# Charges, rings and a pyrophosphohydrolase surface

How should a small protein meet a surface where acidic side chains and arginines lie among prolines, leucines and aromatic rings? Charged groups need partners or water, while nonpolar groups favor being covered. That is the problem posed by this site on a nucleoside triphosphate pyrophosphohydrolase from Rhodobacterales. All structures and binding effects described here are computed, not measured.

Target: MTTAQMTFNGAKLALFVGRRLLVIERDDFAHIPYPGHWDFPGGGREGQETPEACALRETREEVGLEVDVSAITWRQSYERRNGRVWFFAAHLPAQRERDIVLGDEGQGWALVTPQWYLDHPLAVPHFADYLRQYLAHADGHAGPKRICR

Starting minibinder, 69 residues: MMTEAEYLARLRRLIRITTRQLEAAARGEADEDGDPIPNQDDRVRRYSNYLRSLIDEFRARFPGEPPHQ

Folding the sequences together gives this model.
Amino acid sequence: MTTAQMTFNGAKLALFVGRRLLVIERDDFAHIPYPGHWDFPGGGREGQETPEACALRETREEVGLEVDVSAITWRQSYERRNGRVWFFAAHLPAQRERDIVLGDEGQGWALVTPQWYLDHPLAVPHFADYLRQYLAHADGHAGPKRICR
Amino acid sequence: MMTEAEYLARLRRLIRITTRQLEAAARGEADEDGDPIPNQDDRVRRYSNYLRSLIDEFRARFPGEPPHQ
């Protein structure tokens, strides 16, 4: 099996600018899934691109940010009924906020805390679940820290 | 800062969207990839609570206006 035959439908990027998460408000057309919900940069595969290239291309198109693949700290895929999807996390310095430019899709962007997303009723539910998995991984390795008296 | 007319339109849009999402969640509909959306009872509760808060905010901010177009 060659690496050239890797199949996937799309990729999303949980992109942190400083300590804040960049999210995009979806268009509110009745015919699309999750209208008006808060989404991550990303989208469907084009051509023969890798999952990383897909997420980073969509990020450039949607919010104007050039993100180097070396900024990716988390790579996970999920088998969905219609195919494999990828979820990445990446971190940029806070000053990159001034480079954000909304593209042609979506109604706007925001920089939010991760907890704001997790608590928001219009967060996309499965992306909230994926974000929780990343945050638990990034928080890592703390065993119990309480001292019993 | 959003104008008053823009805020009224935004609240109406959020009420419409949240109502539709509550109805879809109550029916147990799948996501765009065909997978069941998890935690149905929790989602129904969260959408319902959010919808109530949106309607309360709308009525407080725009008395006499209908929250739906």
């Amino acid at each position: 099996m060659t690496t050239a035959q890797m199949t996937f439908n799309g990729a999303k990027l949980a992109l942190f600018v400083g300590r804040r998460l960049l999210v995009i408000e979806r268009d509110d057309f009745a015919h699309i899934p999750y209208p008006g919900h808060w989404d991550f940069p990303g989208g469907g595969r084009e051509g023969q691109e890798t999952p990383e290239a897909c997420a980073l291309r969509e990020t450039r198109e949607e919010v104007g940010l050039e993100v180097d693949v070396s900024a990716i700290t988390w790579r996970q895929s999920y088998e969905r009924r219609n195919g494999r999807v990828w979820f990445f996390a990446a971190h940029l310095p806070a000053q990159r906020e001034r480079d954000i430019v909304l593209g042609d899709e979506g109604q706007g962007w925001a920089l939010v805390t991760p907890q704001w997303y997790l608590d928001h009723p219009l967060a996309v539910p499965h992306f909230a679940d994926y974000l929780r998995q990343y945050l638990a991984h990034a928080d890592g390795h703390a065993g119990p820290k309480r001292i019993c008296r | 800062m959003m104008t008053e007319a823009e805020y009224l339109a935004r609240l109406r849009r959020l009420i419409r969207i949240t109502t539709r999402q509550l109805e879809a969640a109550a029916r147990g509909e799948a996501d765009e990839d065909g997978d069941p959306i998890p935690n149905q009872d929790d989602r129904v509760r969260r959408y319902s609570n959010y919808l109530r808060s949106l309607i309360d905010e709308f009525r407080a901010r725009f008395p006499g206006e209908p929250p739906h177009q």

The binder meets the target with two helices and their connecting loop. Each round makes one swap in the baseline, the best design so far.

## The connecting loop

The binder's Glu32 rests against target Pro33. What happens to affinity with serine in place of Glu32?

Result: Predicted affinity holds steady. Serine keeps the proline contact and adds a backbone hydrogen bond to target Asn82, suggesting that the long acidic side chain is dispensable.

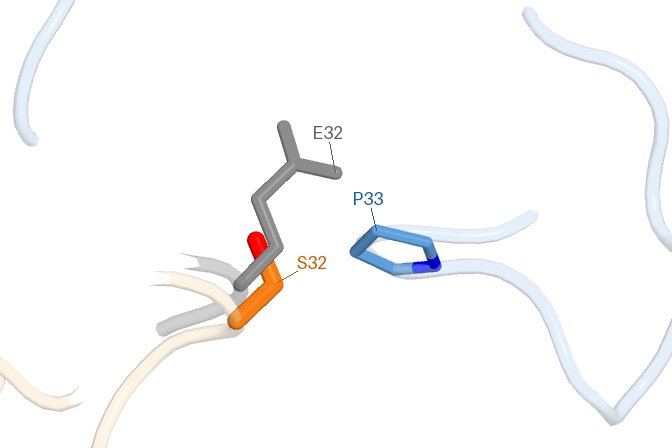
Serine (orange) in place of Glu32 (gray), with target Pro33 (blue). Here and below, any dashes link polar atoms that lie close in one sampled model; only those that persist from model to model count as bonds in the text.

How would you sum up the effect of arginine in place of Glu32, reversing the charge beside that same proline?

Result: Essentially unaltered binding is predicted. Arginine still touches target Pro33 and comes near the positive Arg26, apparently at little net cost.

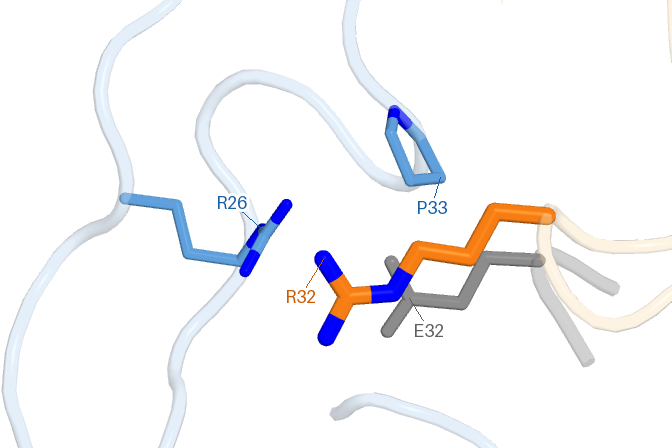
Arginine in place of Glu32, with target Arg26 and Pro33.

Next door, Asp33 forms a salt bridge with target Arg80 and backbone hydrogen bonds with Asn82. Suppose we put asparagine in place of Asp33: what would happen?

Result: Little change is expected, so the baseline stays. Asparagine loses the salt bridge but lies against both target residues and keeps a hydrogen bond to Asn82, which may compensate.

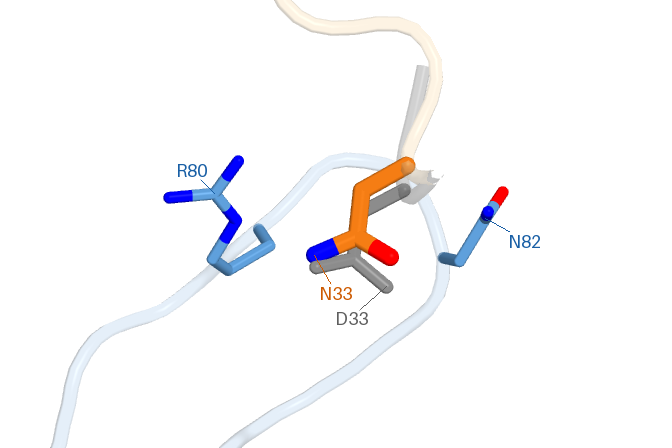
Asparagine in place of Asp33, with target Arg80 and Asn82.

## The helices

Leu14, on the binder's first helix, only grazes target Leu122. True or false: phenylalanine in place of Leu14 weakens binding?

Result: False; it is predicted to bind about as well. The ring reaches target Trp38 and Leu122, but binder Asp35 loses its salt bridge to target Arg80, perhaps cancelling the gain.

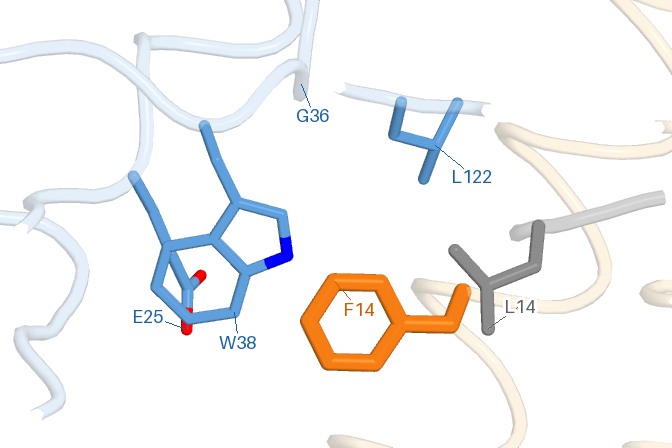
Phenylalanine in place of Leu14, with target Trp38 and Leu122.

On the second helix, Arg46 hydrogen-bonds to the target backbone at Leu118, Asp119 and His120. In your view, does tyrosine in place of Arg46 make the binder stick better?

Result: No, predicted binding is far worse. The variant cannot be reliably placed on the target, but a single hydroxyl plausibly cannot replace arginine's spread of hydrogen-bond donors.

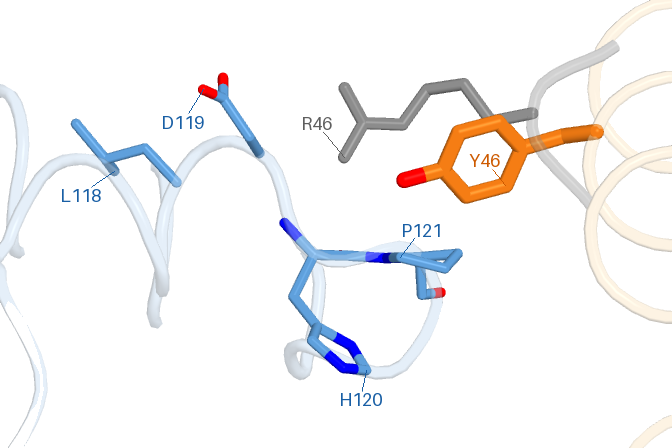
Tyrosine in place of Arg46, with target Leu118, Asp119 and His120.

## The loop beside target Arg80

Return to binder Asp33, partner of target Arg80 and Asn82. What happens to affinity with phenylalanine in place of Asp33?

Result: Predicted affinity rises, and Phe33 joins the baseline. The ring lies against Arg80, while binder Asp31 and Pro38 gain contacts with target His126. Since removing the charge with asparagine changes little, the benefit probably comes from the aromatic face, a good partner for arginine.

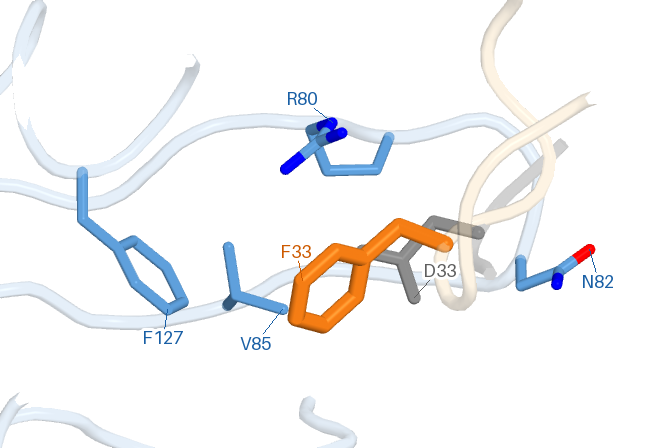
Phenylalanine in place of Asp33, with target Arg80, Asn82, Val85 and Phe127.

The loop's Pro36 merely brushes target Arg81 and His126. How would you sum up phenylalanine in place of Pro36?

Result: Greatly reduced binding is predicted. There is no dependable bound structure to inspect, though proline's rigidity may help shape the loop.

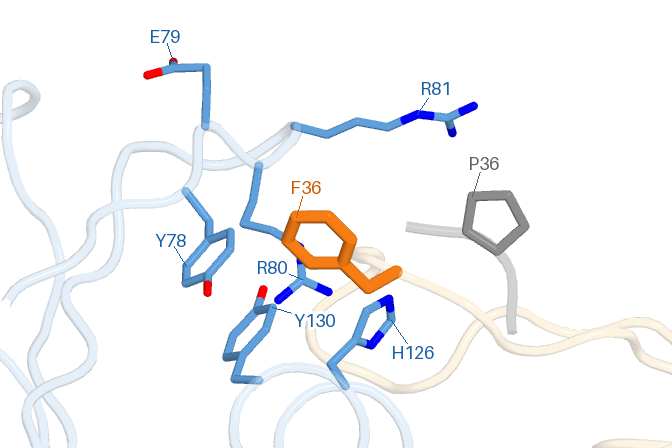
Phenylalanine in place of Pro36, overlaid on the earlier design's pose, with target Arg81 and His126.

Binder Asp31 touches target Tyr34, pairs with Arg80 and hydrogen-bonds to His126. Suppose we put asparagine in place of Asp31: what follows?

Result: Binding is expected to weaken. Of those contacts only Tyr34 remains, and binder Pro38 and Arg43 lose touch with target His126 and Pro125, respectively. The cost may lie in this wider rearrangement.

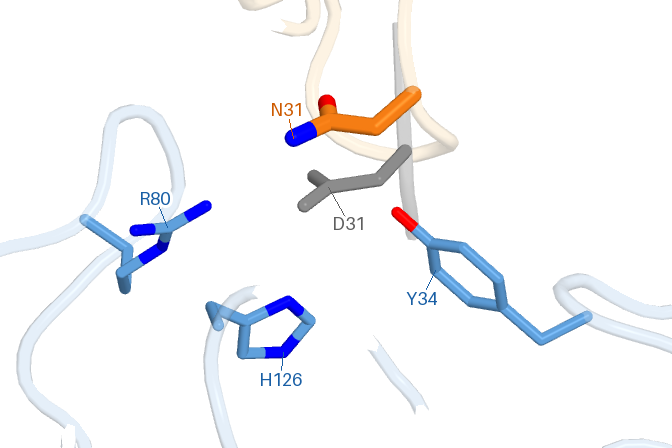
Asparagine in place of Asp31, with target Tyr34, Arg80 and His126.

## The first helix

Binder Ile17 nestles against target Asp28 and Pro35. True or false: tyrosine in place of Ile17 weakens binding?

Result: True, and the predicted loss is large. The variant's placement is too uncertain to show why, although tyrosine may be too bulky here.

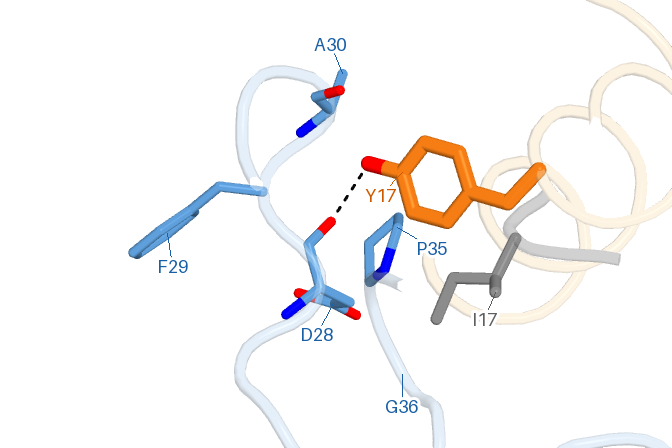
Tyrosine in place of Ile17, with target Asp28, Pro35 and Gly36.

Binder Arg10 forms a salt bridge with target Glu25. Do you think tyrosine in place of Arg10 tightens the grip?

Result: No, modelled binding is worse. Tyrosine hardly reaches Glu25. The lost charge may matter, but binder Arg13 takes over the pairing, so the contacts offer an incomplete explanation.

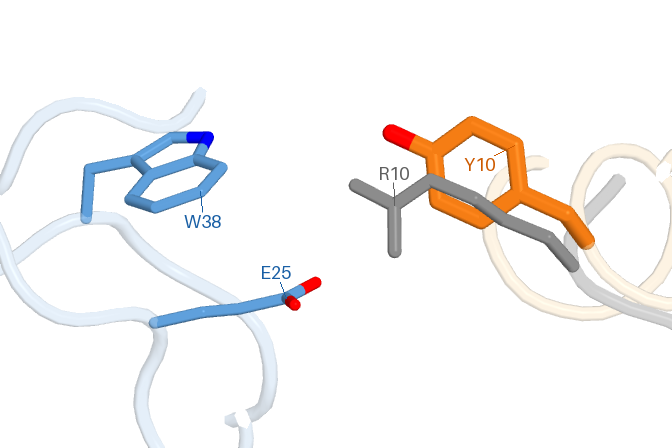
Tyrosine in place of Arg10, with target Glu25 and Trp38.

## The loop and the second helix

Binder Asp31 still contacts target Tyr34, Arg80 and His126. What happens to affinity with phenylalanine in place of Asp31?

Result: Predicted affinity holds steady, and aspartate stays. The ring only skims Tyr34 and the salt bridge disappears, so losing that bridge need not be costly. New contacts from binder Glu32 to target Tyr34, and binder Phe33 to target Pro33, may compensate.

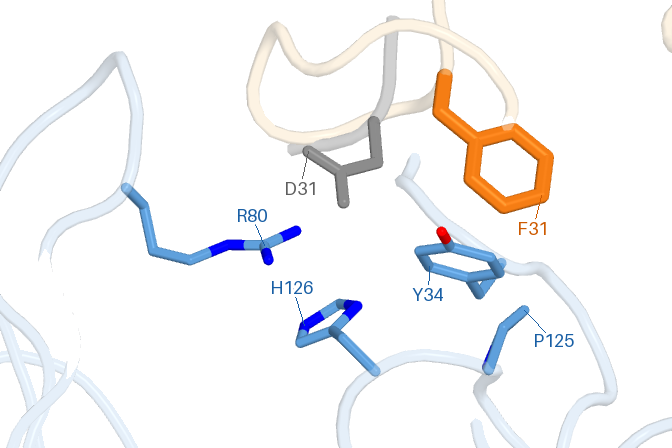
Phenylalanine in place of Asp31, with target Tyr34, Arg80 and His126.

Binder Glu32 still leans on target Pro33. What is your verdict on lysine in place of Glu32?

Result: Reduced binding is predicted. Lysine keeps that contact, while binder Pro38 parts from target His126. Charge alone is a doubtful explanation, since arginine is tolerated here in the starting design.

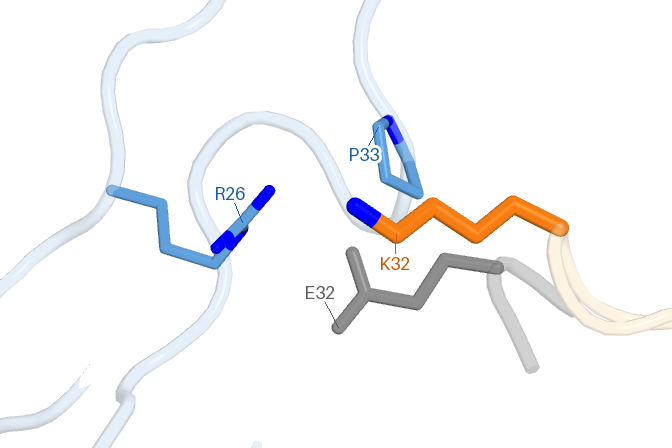
Lysine in place of Glu32, with target Arg26 and Pro33.

On the second helix, Arg43 lies against target Pro125. Suppose we put glutamine in place of Arg43: how would binding respond?

Result: It is expected to improve, and Gln43 is carried forward. Glutamine keeps the proline contact, binder Phe33 gains a backbone hydrogen bond with target Arg81, and binder Ile37 meets target Tyr34. A shorter, neutral side chain may let the loop settle.

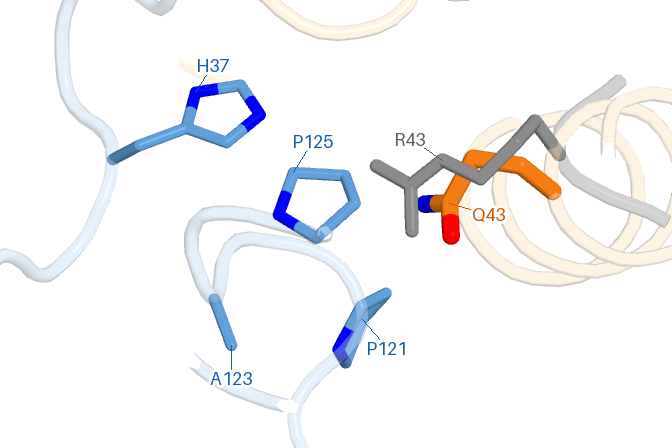
Glutamine in place of Arg43, with target His37 and Pro125.

In this baseline, Glu32 pairs with target Arg26, touches Pro33 and makes a backbone hydrogen bond to Asn82. True or false: aspartate in place of Glu32 weakens binding?

Result: False; computed binding is about the same, and glutamate stays. The shorter acid loses Arg26 but keeps its other partners, suggesting that this salt bridge adds little.

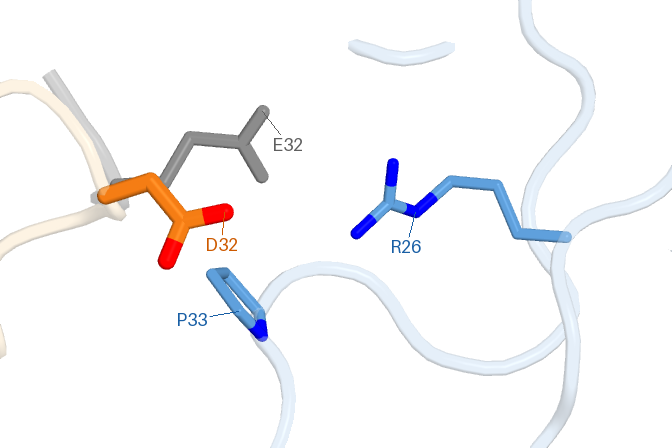
Aspartate in place of Glu32, with target Arg26 and Pro33.

The loop's Ile37 touches target Tyr34 and Pro125. Would you expect valine in place of Ile37 to make the binder stick better?

Result: Yes, predicted binding improves, and Val37 enters the baseline. Valine keeps only Tyr34, while binder Asp31 gains contact with target Pro33. The loop may fit more closely, but binder Arg10 and Arg46 lose polar contacts, so the cause is unclear.

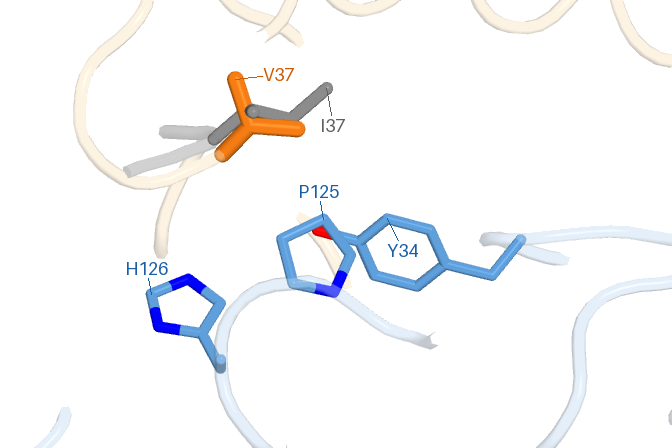
Valine in place of Ile37, with target Tyr34, Pro125 and His126.

Binder Asp31 now sits against target Pro33 and Tyr34 while pairing with Arg80. What happens to affinity with asparagine in place of Asp31 in this setting?

Result: Predicted affinity falls sharply. Asparagine hydrogen-bonds to Tyr34 but loses the other partners, and binder Phe33 also leaves Arg80. Phenylalanine at position 31 sheds those Arg80 contacts harmlessly in an earlier baseline, so perhaps asparagine fails to bring a compensating rearrangement.

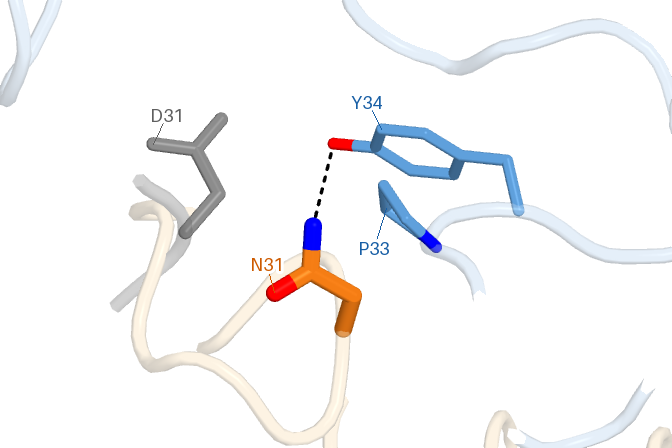
Asparagine in place of Asp31, with the old binder overlaid on the new pose beside target Pro33 and Tyr34.

## The first helix beside target Ala30

Binder Arg20 rests on target Ala30. How would you sum up isoleucine in place of Arg20?

Result: Enhanced binding is predicted, and Ile20 is kept. It covers target Ala30 and Pro35, a nonpolar patch that probably suits a branched hydrocarbon. Binder Arg16 also gains a hydrogen bond to the backbone of target Asp28, and binder Ile17 reaches target Leu122.

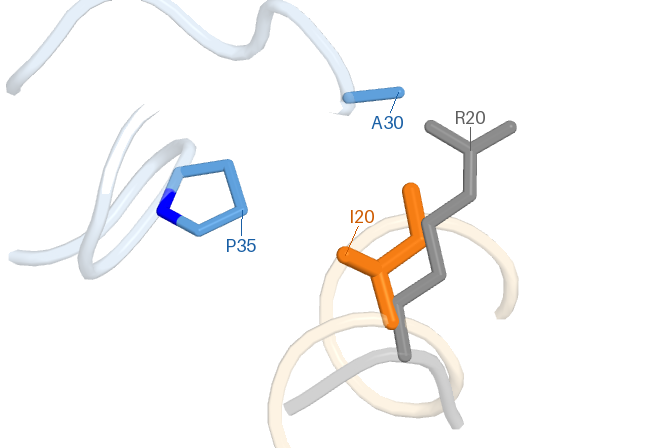
Isoleucine in place of Arg20, with target Ala30 and Pro35.

## The whole interface

The best design combines Ile20, Phe33, Val37 and Gln43, and is predicted to bind far better than the start.

Final sequence: MMTEAEYLARLRRLIRITTIQLEAAARGEADEFGDPVPNQDDQVRRYSNYLRSLIDEFRARFPGEPPHQ

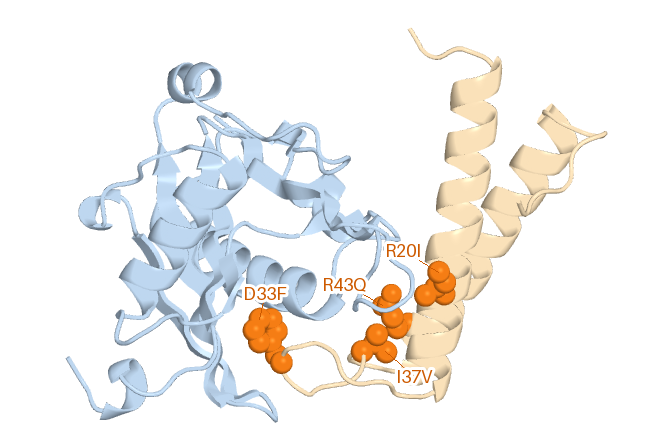
The final complex, with the target pale blue, the binder pale orange and the changed side chains as orange spheres.

What does this target want? On the binder's first helix, the predictions favor branched nonpolar residues at 17 and 20 against target Pro35. Arginine is preferred to tyrosine at 10, and the untested Arg13 and Arg16 pair with the target's acidic Glu25 and Asp28 patch.

In the loop, they favor an aromatic ring at 33 against target Arg80, Val85 and Phe127, proline at 36, and a compact valine at 37 against target Tyr34. Aspartates at 31 and 35 also engage Arg80, while position 32 accepts several side chains. On the second helix, they favor neutral glutamine at 43 and arginine at 46, although the final model shows no clear contact for the latter.

The predictions argue against tyrosine at binder positions 10, 17 and 46, phenylalanine at 36, asparagine at 31 and lysine at 32.